Mutating a minibinder against a cyclophilin TM1367-like protein

The target is a cyclophilin TM1367-like domain-containing protein from Pseudomonadota.

Target sequence: MRKLKISVGKVHLEVELLDTPTADAIYAAAPFESRAATWDGEVYFTIPVKAEREADARAVVELGELAYRVEGEAVVIAFAPTPASVGDEIRLAAPENIWAKGPVEPHAMLKIEPGELVKVEPVSA

Starting binder sequence: NESRADRREIIKLLRQVLEALEEEDKDRAKDLIEEALSIAKDPKTKKVVQQLLNFSQVNGYEGSAKEQIAKKIEKWLASQ

Modelled complex:
Amino acid sequence: MRKLKISVGKVHLEVELLDTPTADAIYAAAPFESRAATWDGEVYFTIPVKAEREADARAVVELGELAYRVEGEAVVIAFAPTPASVGDEIRLAAPENIWAKGPVEPHAMLKIEPGELVKVEPVSA
Amino acid sequence: NESRADRREIIKLLRQVLEALEEEDKDRAKDLIEEALSIAKDPKTKKVVQQLLNFSQVNGYEGSAKEQIAKKIEKWLASQ
């Protein structure tokens, strides 16, 4: 099972990659750095990966699912309702490729400030 | 610290962003957000305007992104 460590400032997250073309591309590109941005209910950052929207892309996600936003070439970690949400659902701006899962903790996500350094690294020896 | 005149100008600029979004004028929307950022001094206001700029640069100004940007601006305006 392929794993990546995502660090956003002091927040660390180890994610397990799904078997998808987007996950393949992100894994092949790692390691890389980025800078975090925040929005209501999400942390996102651009990555050096171009990928096409996948047939099973979803707009509504479960806590712990990591998305790739094709239009922004960005990883999205949604952890709470967004301006697009109805009720308590976690809804993204558009259908996005789900590529990994990890133990996303909303209170930790809320502490992330815009501009914090993002590192994405393989978990290996 | 922001003056009352500066705050009124930021409010005016963000209302104009809503107009620009309605007219599908993304260049104007971007310019208006950048102008609001240039005069914002209150940390909370700066954060909101910076979030608008970052979000729009990554996600654009159309479709669901347009709706989210508008809702964020409307929420901020209502709190003023």

Every structure and outcome here is computed rather than measured, with each effect judged by comparing predicted interfaces.

Mutant 1. K71->Q changes a lysine on binder helix 4 that rests against target P83 and hydrogen-bonds to its backbone. The mutant underperforms the starting design in silico, so the start remains the baseline. Glutamine only grazes P83, probably because it is too short to keep the bond.

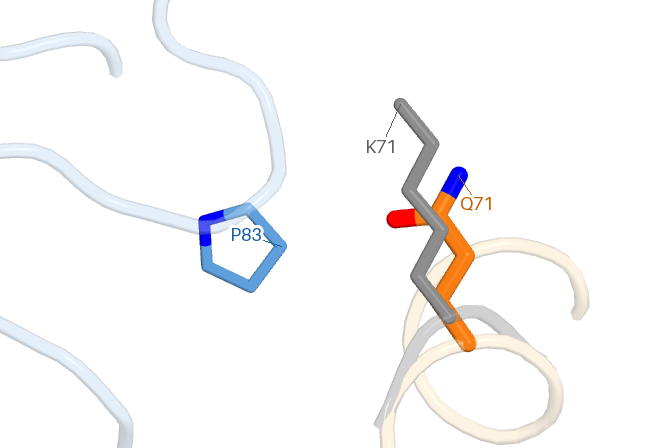
K71->Q beside target P83, with the old side chain in gray, the new one in orange and the target in blue. Only one of the repeated predictions is pictured each time, with dashes for its possible hydrogen bonds; the text follows the consensus of the predictions, so the two can differ.

Mutant 2. Q68->V, also on helix 4, replaces a glutamine that hydrogen-bonds to target W39 and lies against target loop residues P83, A84 and A93. It underperforms by a wide margin, and no reliable pose is predicted. Valine's short, nonpolar side chain cannot make the hydrogen bond, which may be an important anchor.

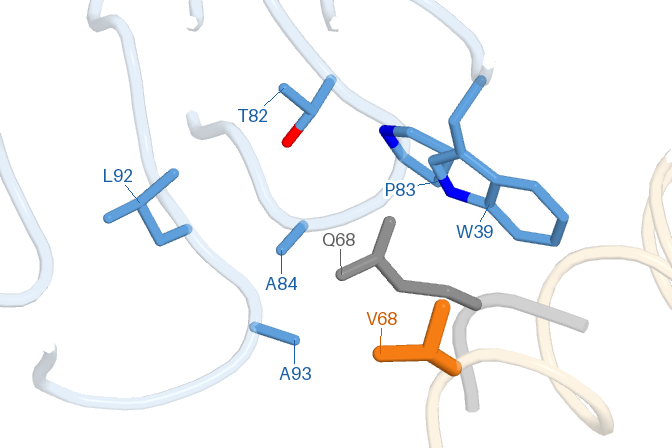
Q68->V among target W39, P83, A84 and A93.

Mutant 3. On helix 3, F55->L alters a residue that packs against target W39 and Y44 and has a backbone hydrogen bond with Y44. In silico it falls far below the baseline. The binder cannot be placed with confidence, suggesting that leucine is a poor substitute for a flat ring against these two aromatics.

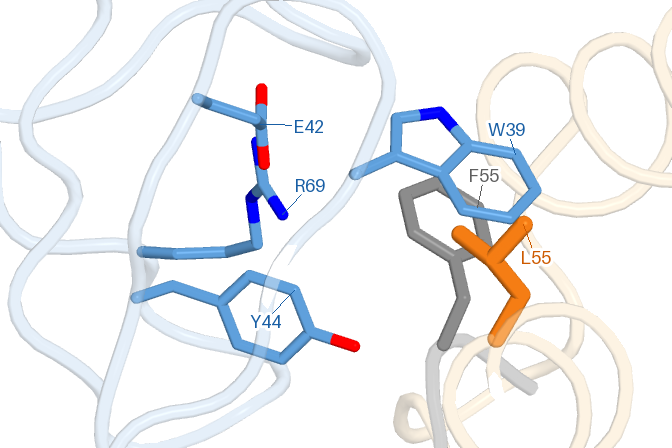
F55->L laid onto the baseline pose, near target W39 and Y44.

Mutant 4. S64->A and K72->E both fall on helix 4. The serine touches target A93 and hydrogen-bonds to its backbone, while the lysine contacts target W39 and forms a salt bridge with target D40. The pair underperforms severely and yields no dependable pose. Glutamate plausibly repels D40, though losing the serine hydroxyl could also matter.

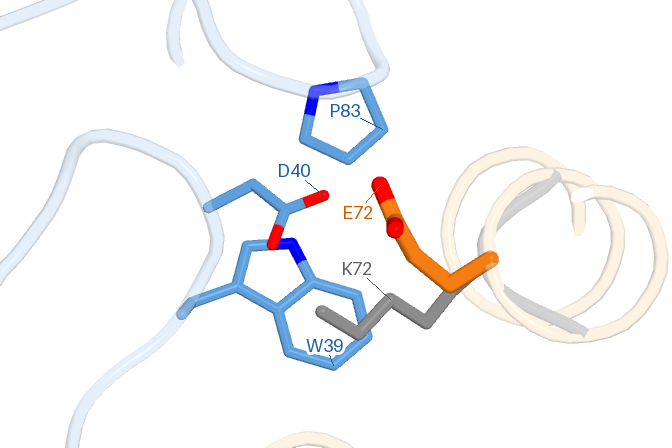
K72->E laid onto the baseline pose, near target W39, D40 and P83.

Mutant 5. K30->D changes a helix 2 residue with no stable target contact, and N54->D changes a helix 3 residue that just brushes target Y44. This mutant outperforms in silico and becomes the baseline. D30 stays off the interface, while D54 settles against target A37. Binder S64 and Q68 lose their packing with target A93, as does binder K72 with target D40. The A37 contact may explain the gain, but neither mutation is tested alone.

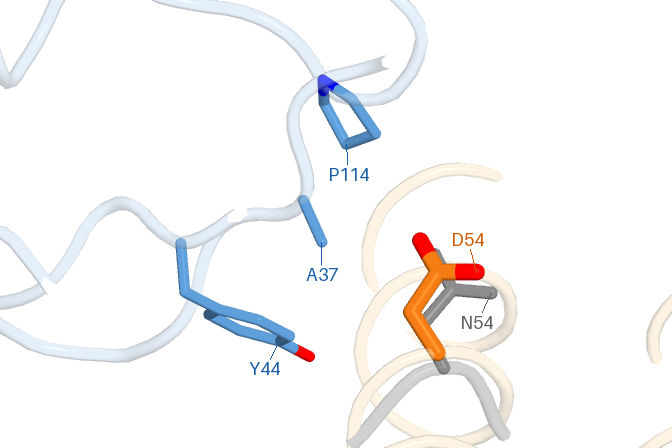
N54->D with target A37, Y44 and P114.

Mutant 6. N59->Y replaces a helix 3 asparagine that touches and hydrogen-bonds to target R69. The result outperforms the baseline and is carried forward. Tyrosine hydrogen-bonds to target E42, lies against target R69 and A93, and makes a backbone hydrogen bond with R69. Binder V58 also gains a backbone bond with R69, although it leaves target G72 and binder Q68 leaves target A84. The longer, hydroxyl-tipped side chain appears to reach partners that asparagine cannot.

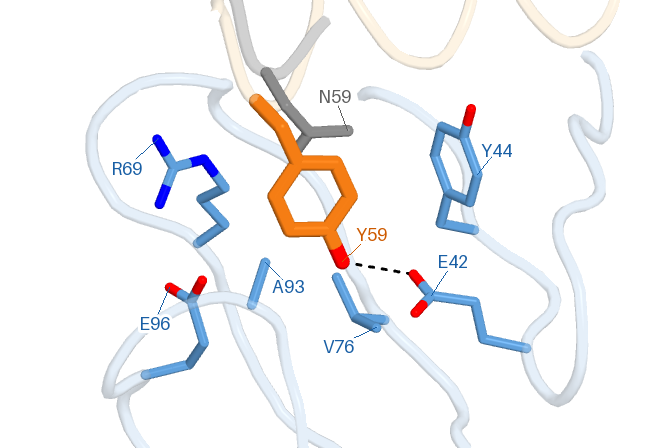
N59->Y with target E42, Y44, R69 and A93.

Mutant 7. F55->M and V58->S alter helix 3, where the phenylalanine meets target W39 and Y44, and the valine meets target Y44, A74 and, through a backbone bond, R69. The mutant underperforms heavily, with no trustworthy pose. Losing both a ring and a small hydrophobic group probably strips the packing around Y44.

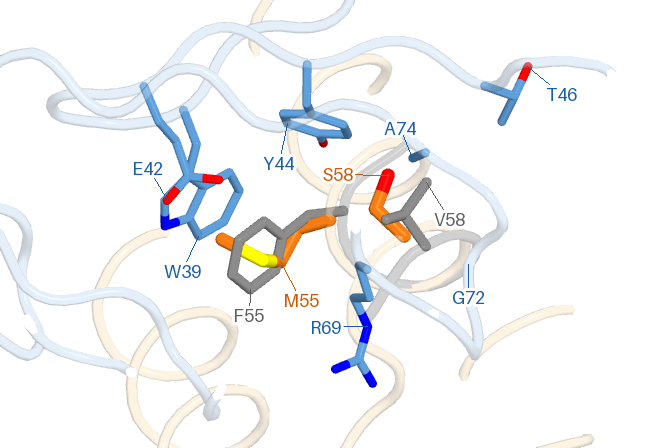
V58->S and F55->M laid onto the baseline pose, near target W39, Y44, R69 and A74.

Mutant 8. L52->F and F55->W enlarge two helix 3 residues that lean on target W39, with F55 also against target Y44. The computed loss is large, and the binder's placement becomes uncertain. An aromatic ring alone does not seem sufficient, since either larger side chain could crowd W39.

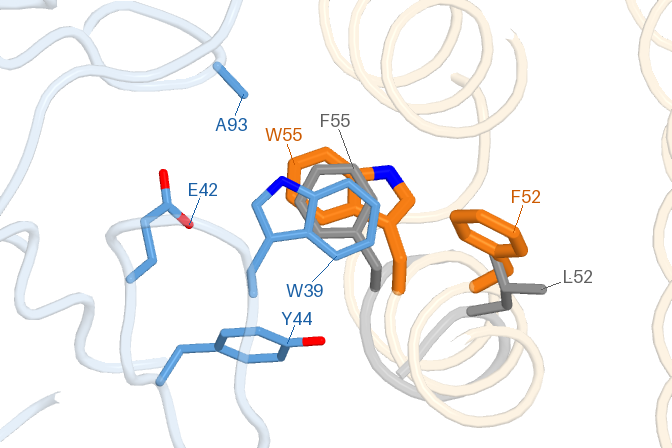
F55->W and L52->F beside target W39 and Y44.

Mutant 9. K75->R swaps a helix 4 lysine that has no lasting contact with the target. It performs about level with the baseline and is not kept. Arginine only skims target D40, apparently too lightly for the opposite charges to help.

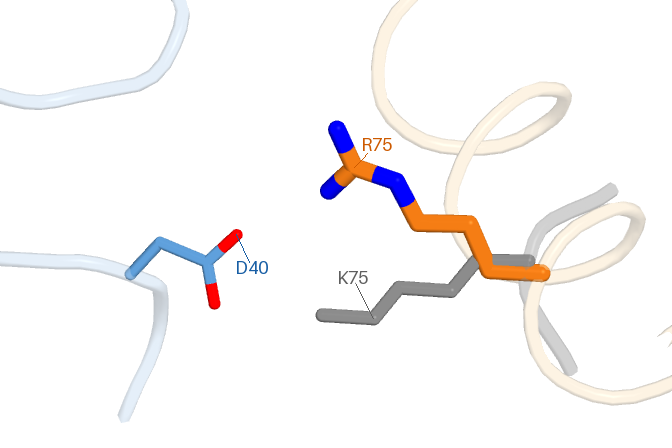
K75->R near target D40.

Mutant 10. K47->R on helix 3 comes with K72->V on helix 4. Binder K47 forms a salt bridge with target E113 and touches target P114, while binder K72 pairs with target D40 and lies on target W39. Together the mutations underperform in silico. Arginine preserves both of its contacts, whereas valine keeps only W39, making the lost D40 salt bridge the likelier cause.

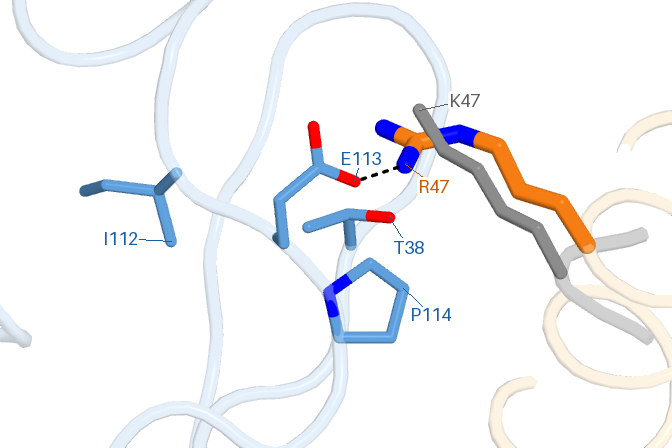
K47->R with target E113 and P114.

Mutant 11. L52->M and D54->F change helix 3 residues that sit against target W39 and A37, respectively. The mutant underperforms the baseline. Phenylalanine covers target A37 and Y44, but methionine scarcely meets W39. Looser packing on the tryptophan may be responsible, though removing the aspartate could contribute.

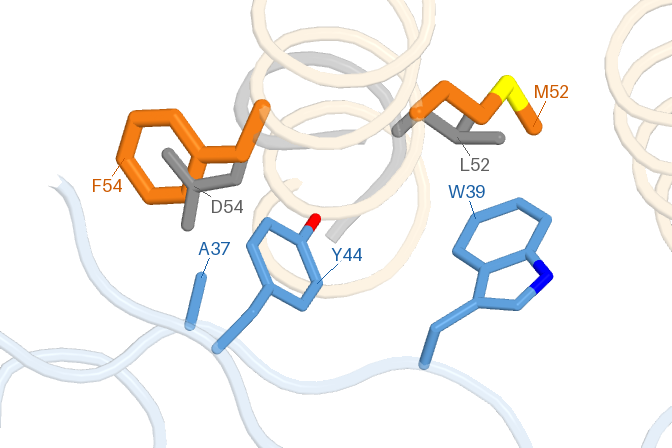
D54->F and L52->M with target A37, W39 and Y44.

Mutant 12. F55->I replaces the ring against target W39 and Y44. Alongside it, E62->T changes a binder loop glutamate that forms a salt bridge with target R69 but sits near the like-charged target E71. This combination greatly underperforms, and the prediction settles on no convincing pose. That fits a need for phenylalanine at position 55, although the salt bridge is removed too.

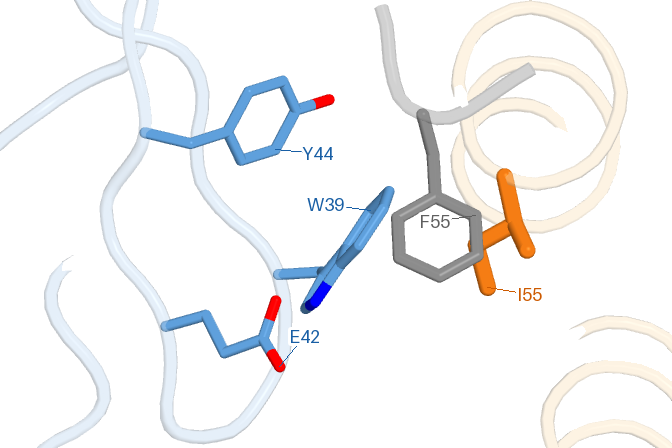
F55->I beside target W39, E42 and Y44.

Mutant 13. D54->E lengthens the side chain against target A37, and Q68->V replaces the glutamine that hydrogen-bonds to target W39 and contacts target P83. In silico, the pair underperforms by a large margin. Glutamate makes only glancing contacts, and valine touches W39 without the bond. Binder V58 and Y59 lose their respective hydrogen bonds with target R69 and E42, despite gains at target G72 and A93. Given mutant 2, the valine is the main suspect.

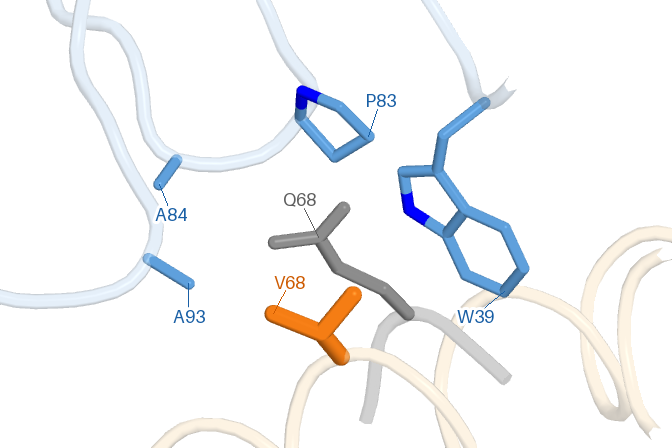
Q68->V with target W39, P83, A84 and A93.

Mutant 14. R8->E reverses a charge on helix 1, at a position without steady target contact. The outcome is essentially unchanged, and the baseline stays. Glutamate finds no partner on the target either, so this charge seems to matter little to the interface.

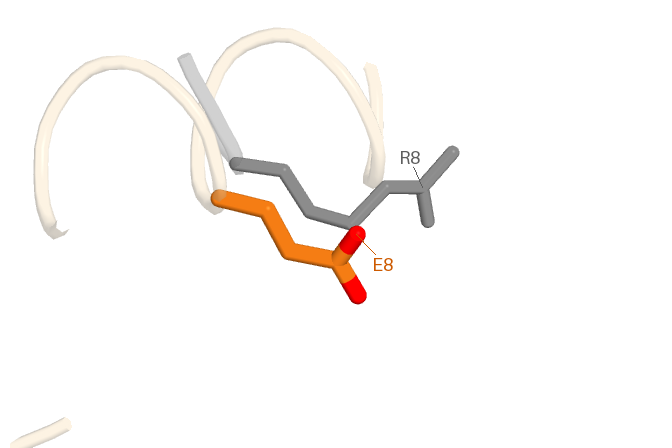
R8->E, with no target residue close enough to draw.

Mutant 15. L52->M and K72->F replace two residues resting on target W39, of which the lysine also pairs with target D40. The double mutant underperforms. Methionine hardly reaches W39, phenylalanine contacts it but has no salt bridge, and binder Q68 stops packing against it. A hydrophobic ring seems not to make up for these combined losses.

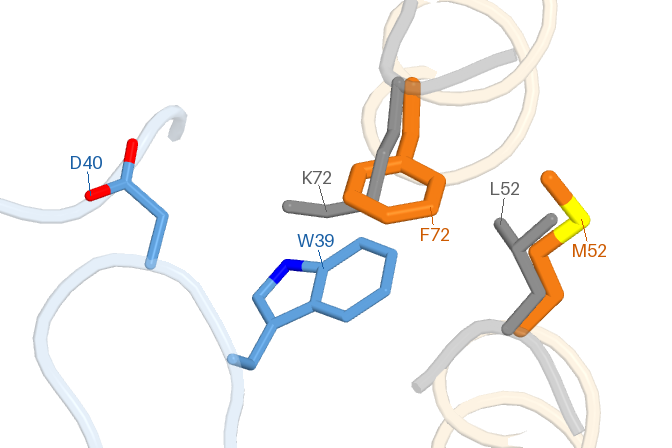
K72->F and L52->M beside target W39 and D40.

Mutant 16. K41->R lies in a binder loop and S56->G in helix 3, and neither original residue consistently touches the target. The mutant outperforms in silico, and both mutations join the baseline. The new residues also make no steady target contact, so the contacts do not explain the gain.

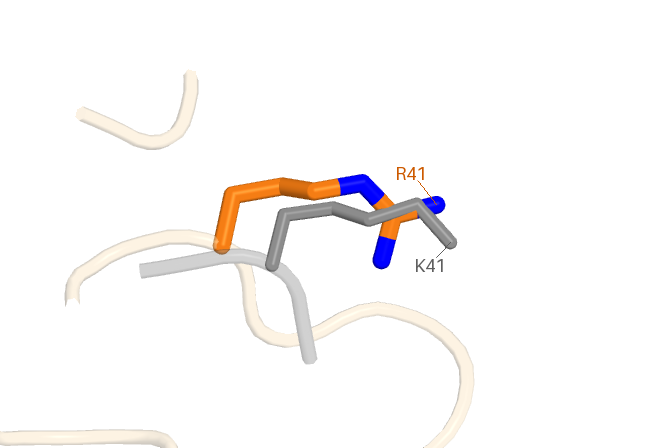
K41->R, with no target residue near enough to show.

Mutant 17. V58->Y enlarges a residue that rests on target Y44 and has a backbone bond with target R69. Q68->M removes the amide bonded to target W39, next to target P83. The pair underperforms sharply. Tyrosine contacts target Y44 and T46, and methionine contacts target W39, A84 and A93, but both hydrogen bonds vanish. Binder Y59 also loses its bonds with target E42 and R69 and its contact with A93. The added bulk may displace this polar network.

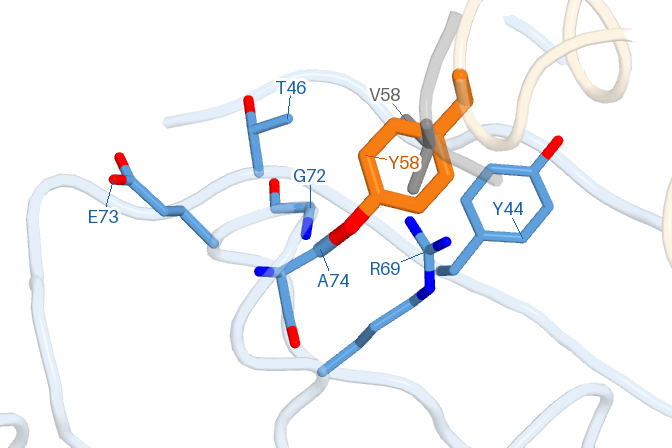
V58->Y among target Y44, T46, R69 and G72.

Mutant 18. Q51->E changes a helix 3 glutamine that hydrogen-bonds to target T38 and touches target W39. Y59->N reverts the tyrosine that engages target E42, Y44, R69 and A93. The mutant roughly matches the baseline in silico and is not adopted. E51 keeps its contacts and adds packing on T38, though it sits near the like-charged target D40, and N59 hydrogen-bonds only to R69. Binder V58 trades its R69 bond for target T46 and G72, binder Q50 reaches target P114, and binder Q68 leaves target P83. Gains may offset losses, so tyrosine appears dispensable in this setting.

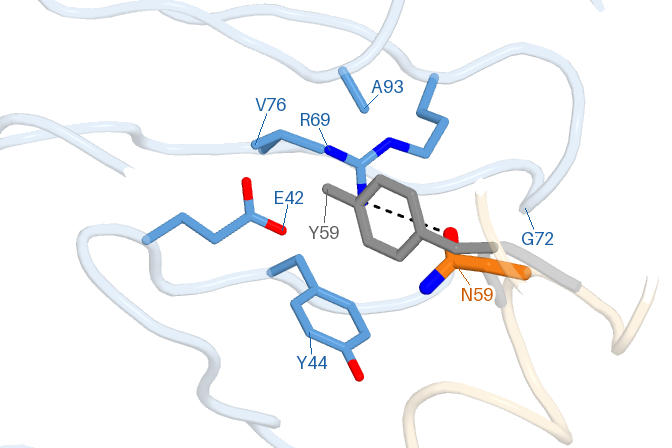
Y59->N with target E42, Y44, R69 and A93.

The best design is mutant 16, carrying K30->D, K41->R, N54->D, S56->G and N59->Y. It far outperforms the start in silico, and its interface is predicted with confidence.

Final binder sequence: NESRADRREIIKLLRQVLEALEEEDKDRADDLIEEALSIARDPKTKKVVQQLLDFGQVYGYEGSAKEQIAKKIEKWLASQ

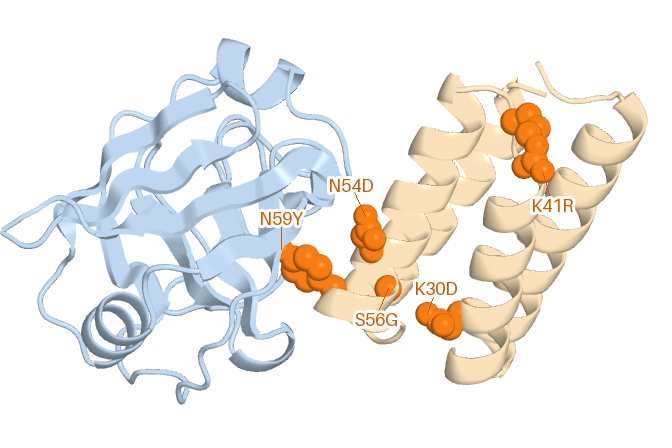
The final complex, with the target in pale blue, the binder in pale orange and side chains that differ from the start as orange spheres.

The predictions favor a binder whose helices 3 and 4 fit closely around target W39 and Y44. Phenylalanine at binder position 55 and a hydrogen-bonding glutamine at 68 have the clearest support, since replacing either alone is very costly. Leucine at 52 and a compact valine at 58 complete the packing, though their evidence comes from paired mutations.

Around this core, the favored design has positive side chains at 47 and 72 for target E113 and D40, a hydrogen-bonding group at 51 for target T38, and aspartate at 54 against target A37. Tyrosine at 59, reaching target E42 and R69, helps as a single change, although asparagine paired with E51 does about as well.

The predictions argue against aliphatic or bulkier replacements at 55, nonpolar residues at 68, loss of the positive charge at 72, and extra hydrophobic contact that comes at the expense of hydrogen bonds.